Improving a nanobody against a Herbaspirillum DUF1488 protein

The target is a DUF1488 domain-containing protein from Herbaspirillum.

Target sequence: MHTSRIKFFKGFQIEVTVTSFGVHFYSFTNIRRLTKISAAGGESIFSEWIDQRARSCAMAFQNAFERAHTEIEKHEMHG

Starting nanobody, numbered sequentially rather than by an antibody scheme: QVQLQESGGGLVQAGDSLRLSCTTSGSTSNINVWGWFRQAPGEEREFGASITRNGDTHYADSVKGRFTISRDNAKNTVYLQMNSLKAEDTAVYYCAAVSVRFYDRIDVSTYWGQGTQVTVSS

Predicted structure:
Amino acid sequence: MHTSRIKFFKGFQIEVTVTSFGVHFYSFTNIRRLTKISAAGGESIFSEWIDQRARSCAMAFQNAFERAHTEIEKHEMHG
Amino acid sequence: QVQLQESGGGLVQAGDSLRLSCTTSGSTSNINVWGWFRQAPGEEREFGASITRNGDTHYADSVKGRFTISRDNAKNTVYLQMNSLKAEDTAVYYCAAVSVRFYDRIDVSTYWGQGTQVTVSS
């Protein structure tokens, strides 16, 4: 079973998909910069699966979105 | 698509060792984690061990110290070395794998083998 959520932060789209495997939940995150009105959307700036083995689906999402916010902030500081 | 085939099951005595193999075929480049699960008659399928693409492993408490999961990338094969087998290890053992793709969206698929019987007599 897996569940996906999409959120937006500072001009980026964050897609997180969480799946269960064994007694843990794994998350997979993709962050894309939103382009102006382009149908193609922005190119991915970050793709990661998180091997933290969260104990619940909710925690897996929380951890993944918190990590994504941090990565976006770091990206904007360099830019 | 990914296909998994277990082998190496059989009948052994308590205290014996046995090595299971799981060969993966098809589109294997996107597999991020492999695992071994087991199911005894009348029970739910239970996690045994997992190994990630990076080599990180995890074990259920019931098998920790006795079972070892390992992977041979060149042969697309994952192994479960089972030592000091007990009657309660009797089960059908299943291999599983999680595949992830990052195209337009994140696409996650879980694949299962058909299972191999392990029977441990006392």

Every structure and every change in binding described here is computed, not measured.

The first variant pairs Thr57Tyr in CDR2 with Phe102Trp in CDR3, and predicted binding to the target is preserved. The binder's Thr57 only grazes target Arg53, and tyrosine there finds no lasting partner. Phe102 rests against the target's Phe28, Asn30 and Ser47, while the larger tryptophan keeps Phe28 and Asn30 and trades Ser47 for Thr29 and Glu48. With no net benefit, neither swap is carried forward.

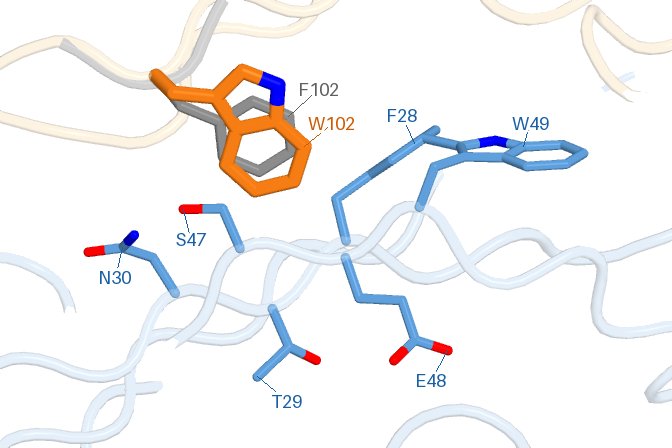
Phe102Trp, with the old side chain in gray, the new one in orange, and target residues including Phe28, Asn30 and Ser47 in blue. The close-ups each come from a single predicted structure, whose polar contacts are dashed; the text goes by what most predictions agree on, which may be fewer bonds.

Set against the best design so far, still the starting one, Val100Leu is predicted to be inferior. In CDR3, Val100 sits against target Phe28. Leucine keeps that contact and reaches target Trp49, but the binder's Ile106 loses its backbone hydrogen bond to target Glu15 and its packing against Thr29 and Asn30. The longer side chain seems to gain locally while displacing another part of the loop.

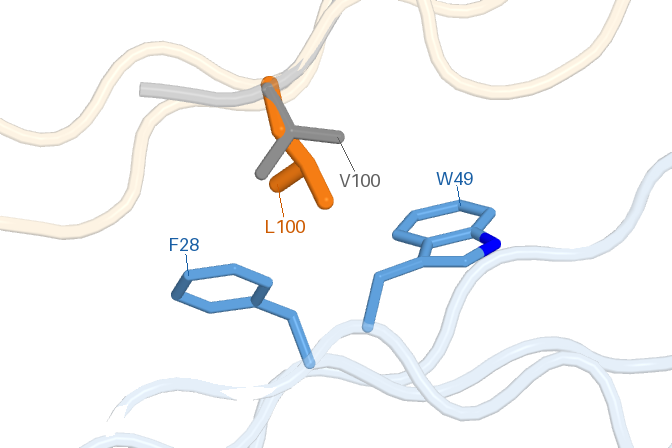
Val100Leu beside target Phe28 and Trp49.

For this binder, Ile106Gln greatly hinders predicted binding. Ile106 lies across the target's strands, touching Glu15, Thr17, Phe28, Thr29 and Asn30. With glutamine there, the nanobody cannot be placed reliably on the target. A likely reason is that this spot needs a branched hydrocarbon, since an amide is costly to bury without hydrogen-bond partners.

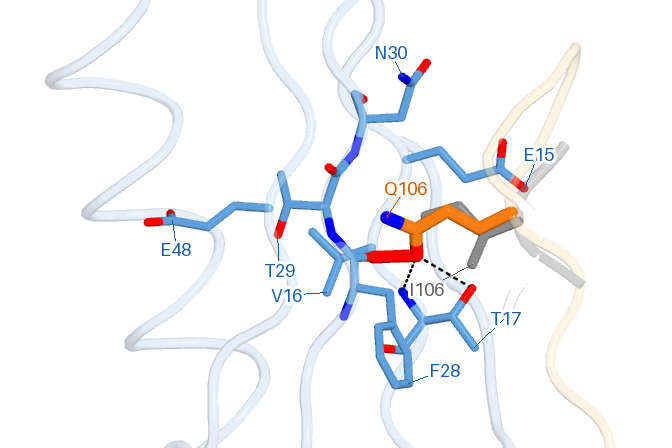
Ile106Gln among target residues including Glu15, Thr17, Phe28 and Asn30.

The Thr52His variant is one to drop, as it is expected to bind worse. In CDR2, Thr52 leans on target Trp49, and histidine touches both Trp49 and Asp51. The added contact does not explain the decline, though the ring may be an awkward fit where a compact side chain sat.

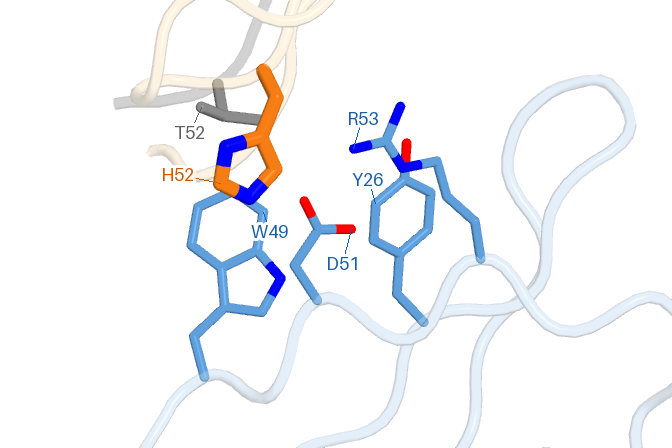
Thr52His with target Tyr26, Trp49, Asp51 and Arg53.

Under Phe102Arg together with Asp104Trp, both in CDR3, modelled binding is impaired. Arg102 stays on target Asn30 and hydrogen-bonds to Ser47, but leaves Phe28. Asp104 only skims target Glu15 and Arg32, whereas Trp104 makes a backbone hydrogen bond to Arg32. The binder's Val100 also picks up target Trp49. New hydrogen bonds evidently do not guarantee progress, and the blame cannot be assigned to either swap alone.

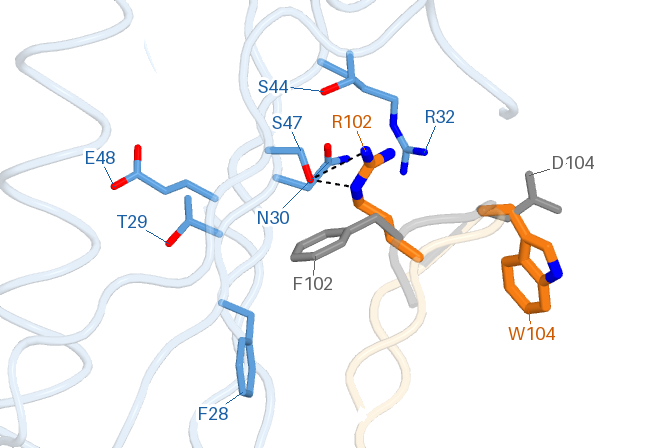
Phe102Arg and Asp104Trp near target residues including Phe28, Asn30, Arg32 and Ser47.

Val108Glu is compared with the best design so far, and its computed binding is far inferior. This CDR3 valine nestles against the target's His2, Thr17, Thr19 and Phe28, and the glutamate variant has no dependable bound arrangement. Pressing a carboxylate onto this largely uncharged surface probably strips away its water with little in return.

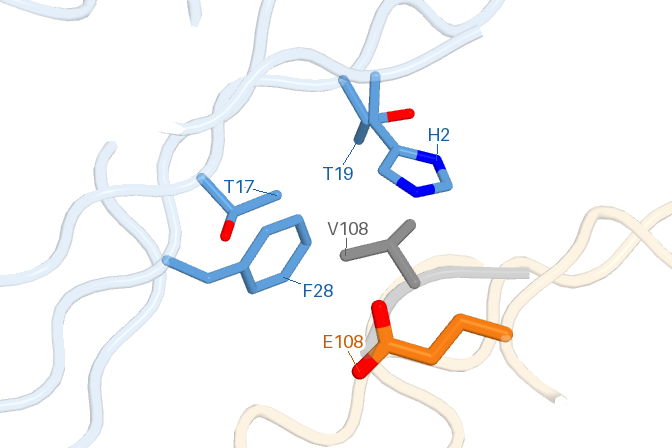
Val108Glu with target His2, Thr17, Thr19 and Phe28.

Val100Trp hinders binding in the prediction. Tryptophan retains valine's contact with target Phe28 and adds Thr19, but the backbone hydrogen bond between binder Tyr103 and target Arg32 disappears. Both leucine and tryptophan thus cost CDR3 a backbone bond elsewhere, which suggests that position 100 must stay small for the loop to seat well.

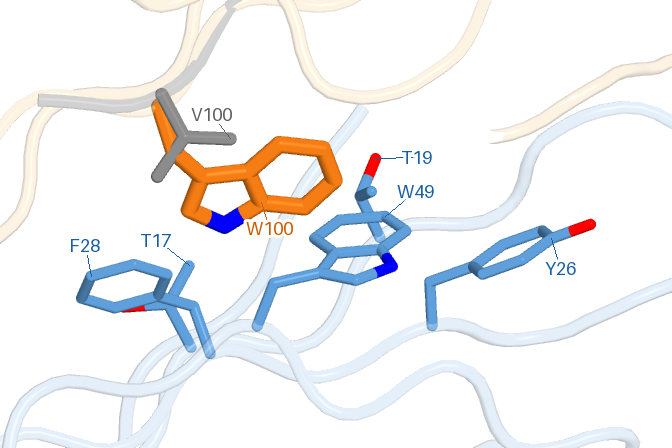
Val100Trp near target residues including Thr19, Phe28 and Trp49.

The Asp104Glu variant brings no predicted gain and no loss. Where aspartate brushes target Glu15 and Arg32, glutamate keeps the same charge and makes a backbone hydrogen bond to Arg32. Tryptophan made that bond too, so it apparently needs no particular side chain. Aspartate stays.

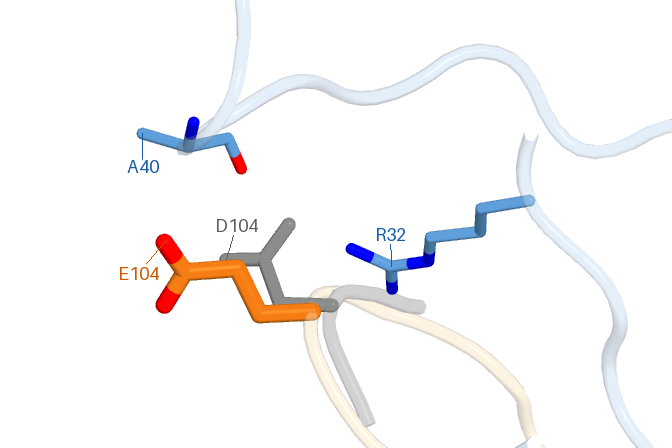
Asp104Glu with target Arg32 and Ala40.

With Gly35Asp in CDR1 and Ile106Val in CDR3, predicted binding is severely impaired. Gly35 lies just within reach of target Phe21, and Ile106 covers the patch around target Thr17 and Phe28. The variant yields no trustworthy complex to inspect. Aspartate may force charge and bulk next to an aromatic ring, valine may underfill the space isoleucine occupied, or both.

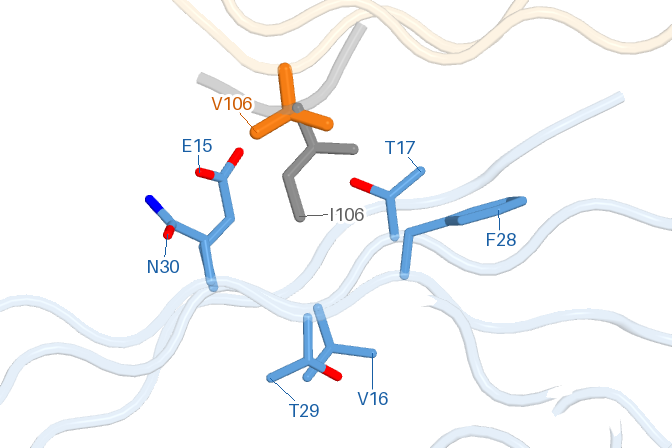
Ile106Val, with the variant laid onto the earlier design's pose, near target residues including Glu15, Thr17 and Phe28.

Against the best design so far, Val33Ile shows superior predicted binding. Val33 in CDR1 touches target Phe21, and isoleucine holds that contact while extending to Tyr26. The extra carbon plausibly fills space beside these aromatic rings while preserving valine's branched shape. This swap is carried forward.

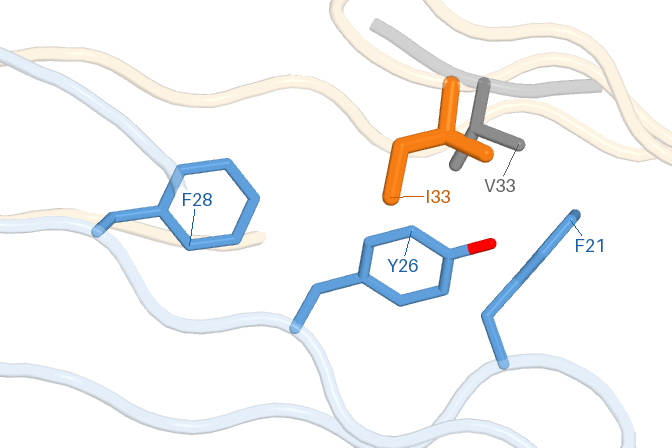
Val33Ile with target Phe21, Tyr26 and Phe28.

In the design that now carries Ile33, Gly35Ser strongly hinders computed binding. Serine presses on target Phe21, which glycine hardly reached, and contacts shift across the interface. Binder Ile33 gains target Phe28, and binder His58 hydrogen-bonds to target Gln52. Meanwhile binder Ser50 loses target Phe21, and binder Phe102 loses target Phe28 and Ser47. Together with the aspartate variant, this suggests that the absence of a side chain at 35 leaves Phe21 the room it needs.

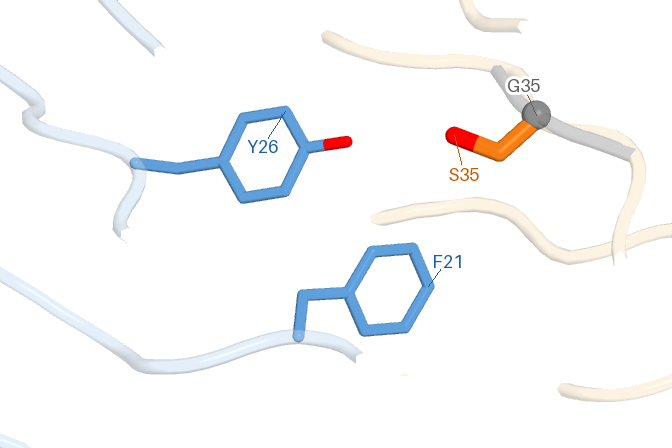
Gly35Ser, with the old binder laid onto the new pose, beside target Phe21 and Tyr26.

The Asn54Tyr variant is expected to bind neither better nor worse. In CDR2, Asn54 has only a glancing contact with target Trp49, while tyrosine settles on target Ile50. The binder's Thr52 and Asp56 also meet target Gln52, the latter with a hydrogen bond. These additions bring no clear advantage, and the swap is left behind.

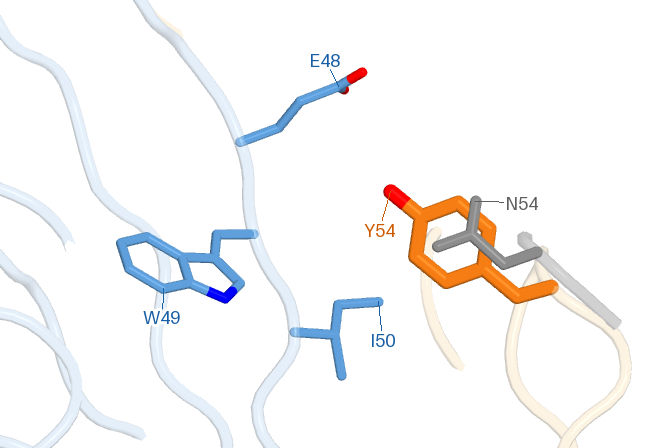
Asn54Tyr with target Glu48, Trp49 and Ile50.

Modelled binding under Trp34Tyr is preserved. Either ring at this CDR1 position makes only marginal contact with target Phe21, which may be why the exchange is tolerated between two sensitive neighbors. A hydrogen bond appears between binder His58 and target Arg53 without evident benefit, so Trp34 remains.

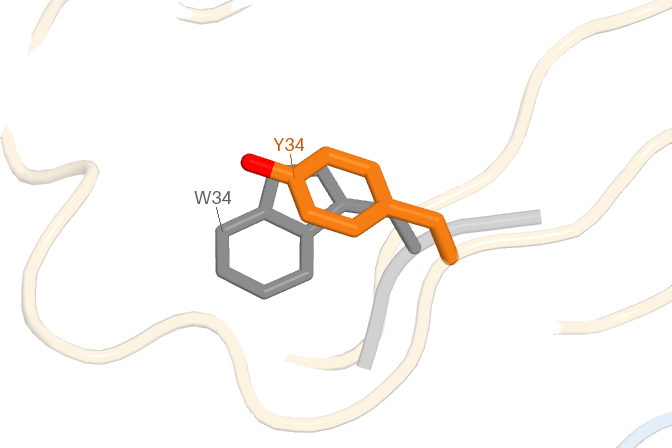
Trp34Tyr, with no target residue close enough to be drawn.

Tyr59Phe is indistinguishable from the best design so far in predicted binding. The swap removes a hydroxyl from a CDR2 residue that has no persistent contact with the target before or after, and it is not kept.

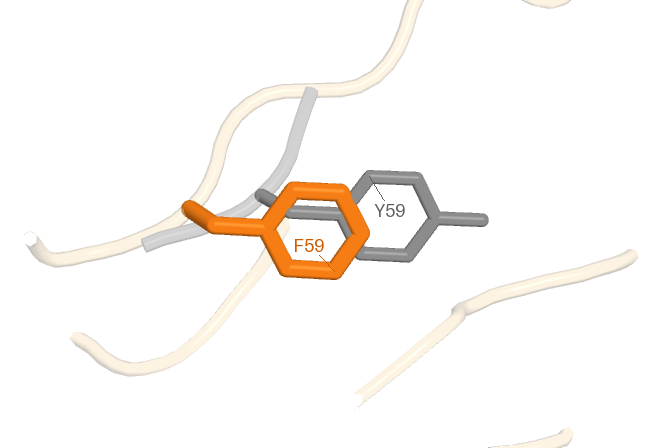
Tyr59Phe, with no target residue near enough to show.

For this binder, Asp104Ser is computed to be binding-neutral. Serine, like aspartate, merely skirts target Glu15 and Arg32. Since neither lengthening the acid nor removing its charge matters much, the side chain at 104 probably contributes little. The design is unchanged.

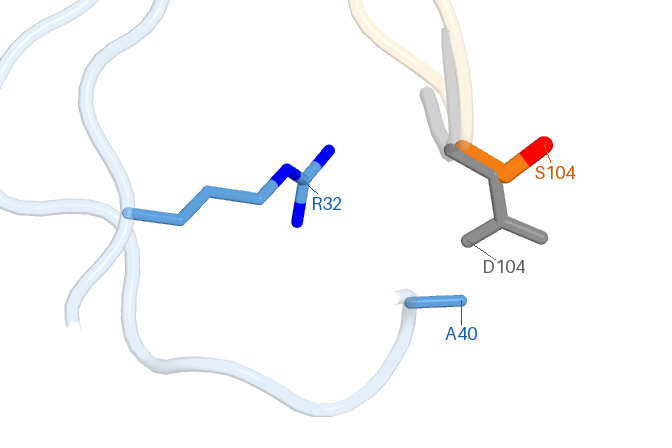
Asp104Ser with target Arg32 and Ala40.

The Tyr59Trp variant offers no gain and no loss in predicted binding. Even this larger ring, like the tyrosine it replaces, finds no stable hold on the target. Position 59 appears indifferent to which aromatic residue it carries, and tyrosine stays.

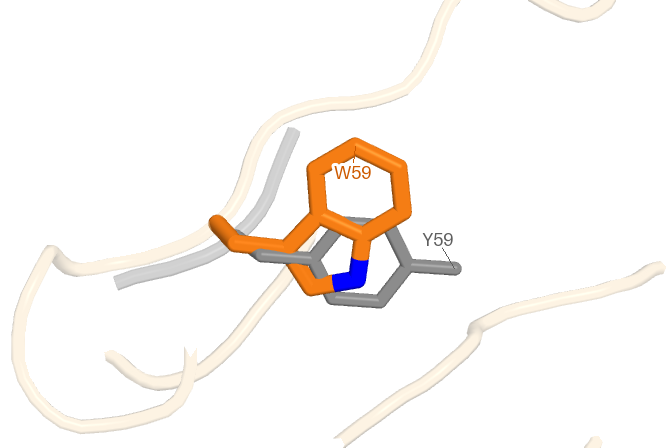
Tyr59Trp, with no target residue within drawing range.

Under Phe102Leu combined with Tyr103Ser, predicted binding is improved. Leucine keeps target Asn30 but gives up phenylalanine's contacts with Phe28 and Ser47. Serine retains the hydrogen bond to target Arg32, a backbone interaction that needs no tyrosine ring. The contacts do not account for the gain. Smaller side chains may let CDR3 settle more easily, but neither swap can be credited alone. Both join Ile33 in the best design so far.

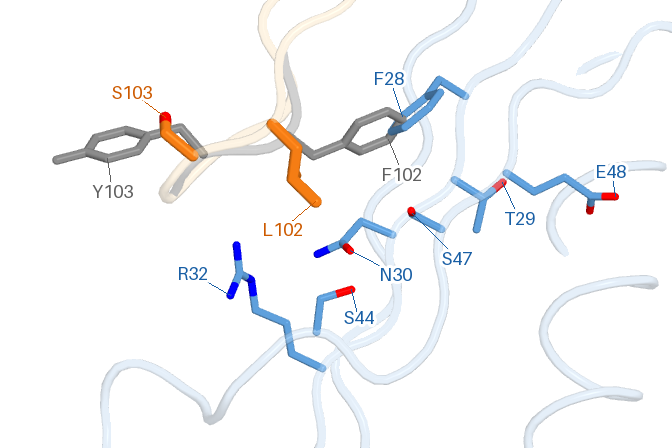
Phe102Leu and Tyr103Ser near target residues including Phe28, Asn30, Arg32 and Ser47.

Asn32Trp is set against this updated design, and its modelled binding is superior. The binder's Asn32 in CDR1 touches target Trp49, while tryptophan spans both Trp49 and Phe28. A broad ring probably covers this aromatic surface better than a small polar amide does, and it reaches a target residue that position 102 has just released. The swap is kept.

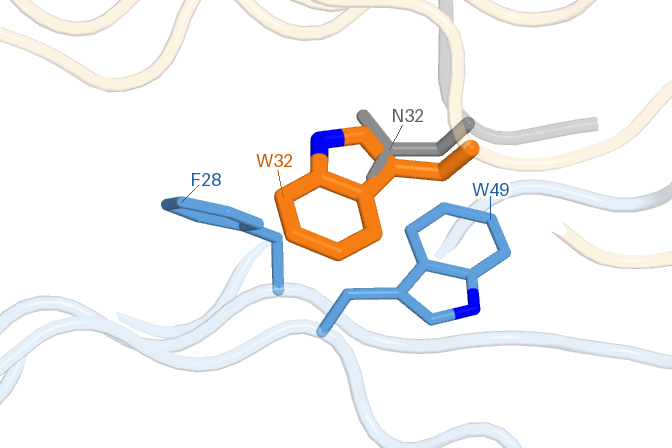
Asn32Trp with target Phe28 and Trp49.

The Thr52Ser variant is dropped, with weaker binding predicted. In the best design so far, Thr52 both rests against target Asp51 and hydrogen-bonds to it. Serine has no sustained target contact, and binder Ile33 also loses its contact with target Trp49. Because serine still has a hydroxyl, threonine's methyl group likely supplies packing and helps orient that bond. Histidine also fared worse here, pointing to a narrow preference in size and shape.

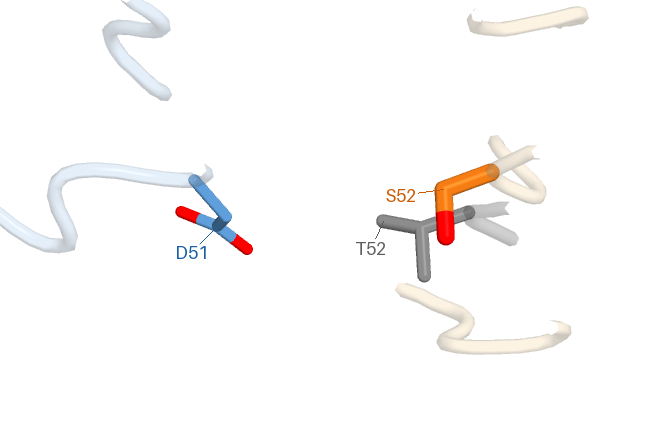
Thr52Ser beside target Asp51.

The best design overall carries Asn32Trp, Val33Ile, Phe102Leu and Tyr103Ser. It is predicted to bind far better than the starting nanobody, and its interface is modelled with confidence.

Final sequence: QVQLQESGGGLVQAGDSLRLSCTTSGSTSNIWIWGWFRQAPGEEREFGASITRNGDTHYADSVKGRFTISRDNAKNTVYLQMNSLKAEDTAVYYCAAVSVRLSDRIDVSTYWGQGTQVTVSS

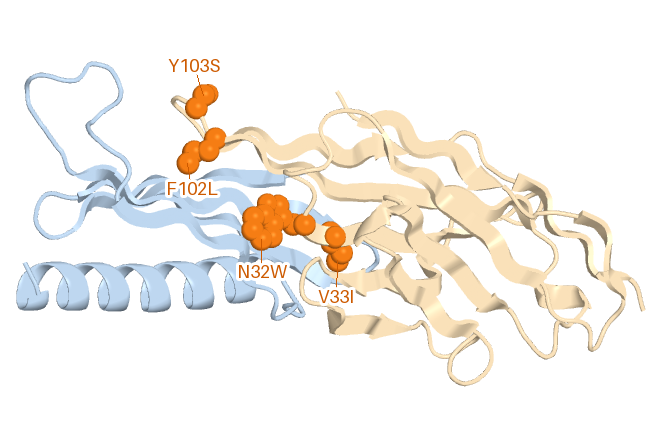
The whole final complex, with the target in pale blue, the binder in pale orange, and the side chains that differ from the start as orange spheres.

The predictions favor a binder that covers the target's aromatic residues Phe21, Tyr26, Phe28 and Trp49 with closely fitted nonpolar side chains. On the binder, that means a large aromatic at 32, isoleucine at 33 and a compact valine at 100. Target Phe21 is surrounded by the binder's Ile33, Phe37, Ser50, Ala96 and Val98, and glycine is preferred at 35, apparently to leave that ring room.

Along CDR3, they favor the branched hydrophobic residues Ile106 and Val108 lying on the target's strands, with backbone hydrogen bonds from binder 103 to target Arg32 and from binder 106 to target Glu15. Leucine and serine at 102 and 103 are preferred as a pair over the original aromatics. In CDR2, threonine is favored at 52, where it bonds to target Asp51. The final model also has salt bridges from binder Arg105 to target Glu15 and from binder Asp56 to target Arg53, though no swap tests their worth.

Predicted binding suffers most from glutamine at 106, an acid at 108 or a side chain at 35, and it also falls with added bulk at 100 or with histidine or serine at 52. The single swaps tried at 34, 54, 59 and 104 change little. Extra contacts alone are a poor guide on this target, where the predictions favor better coverage of the aromatic surface that leaves the backbone bonds of CDR3 intact.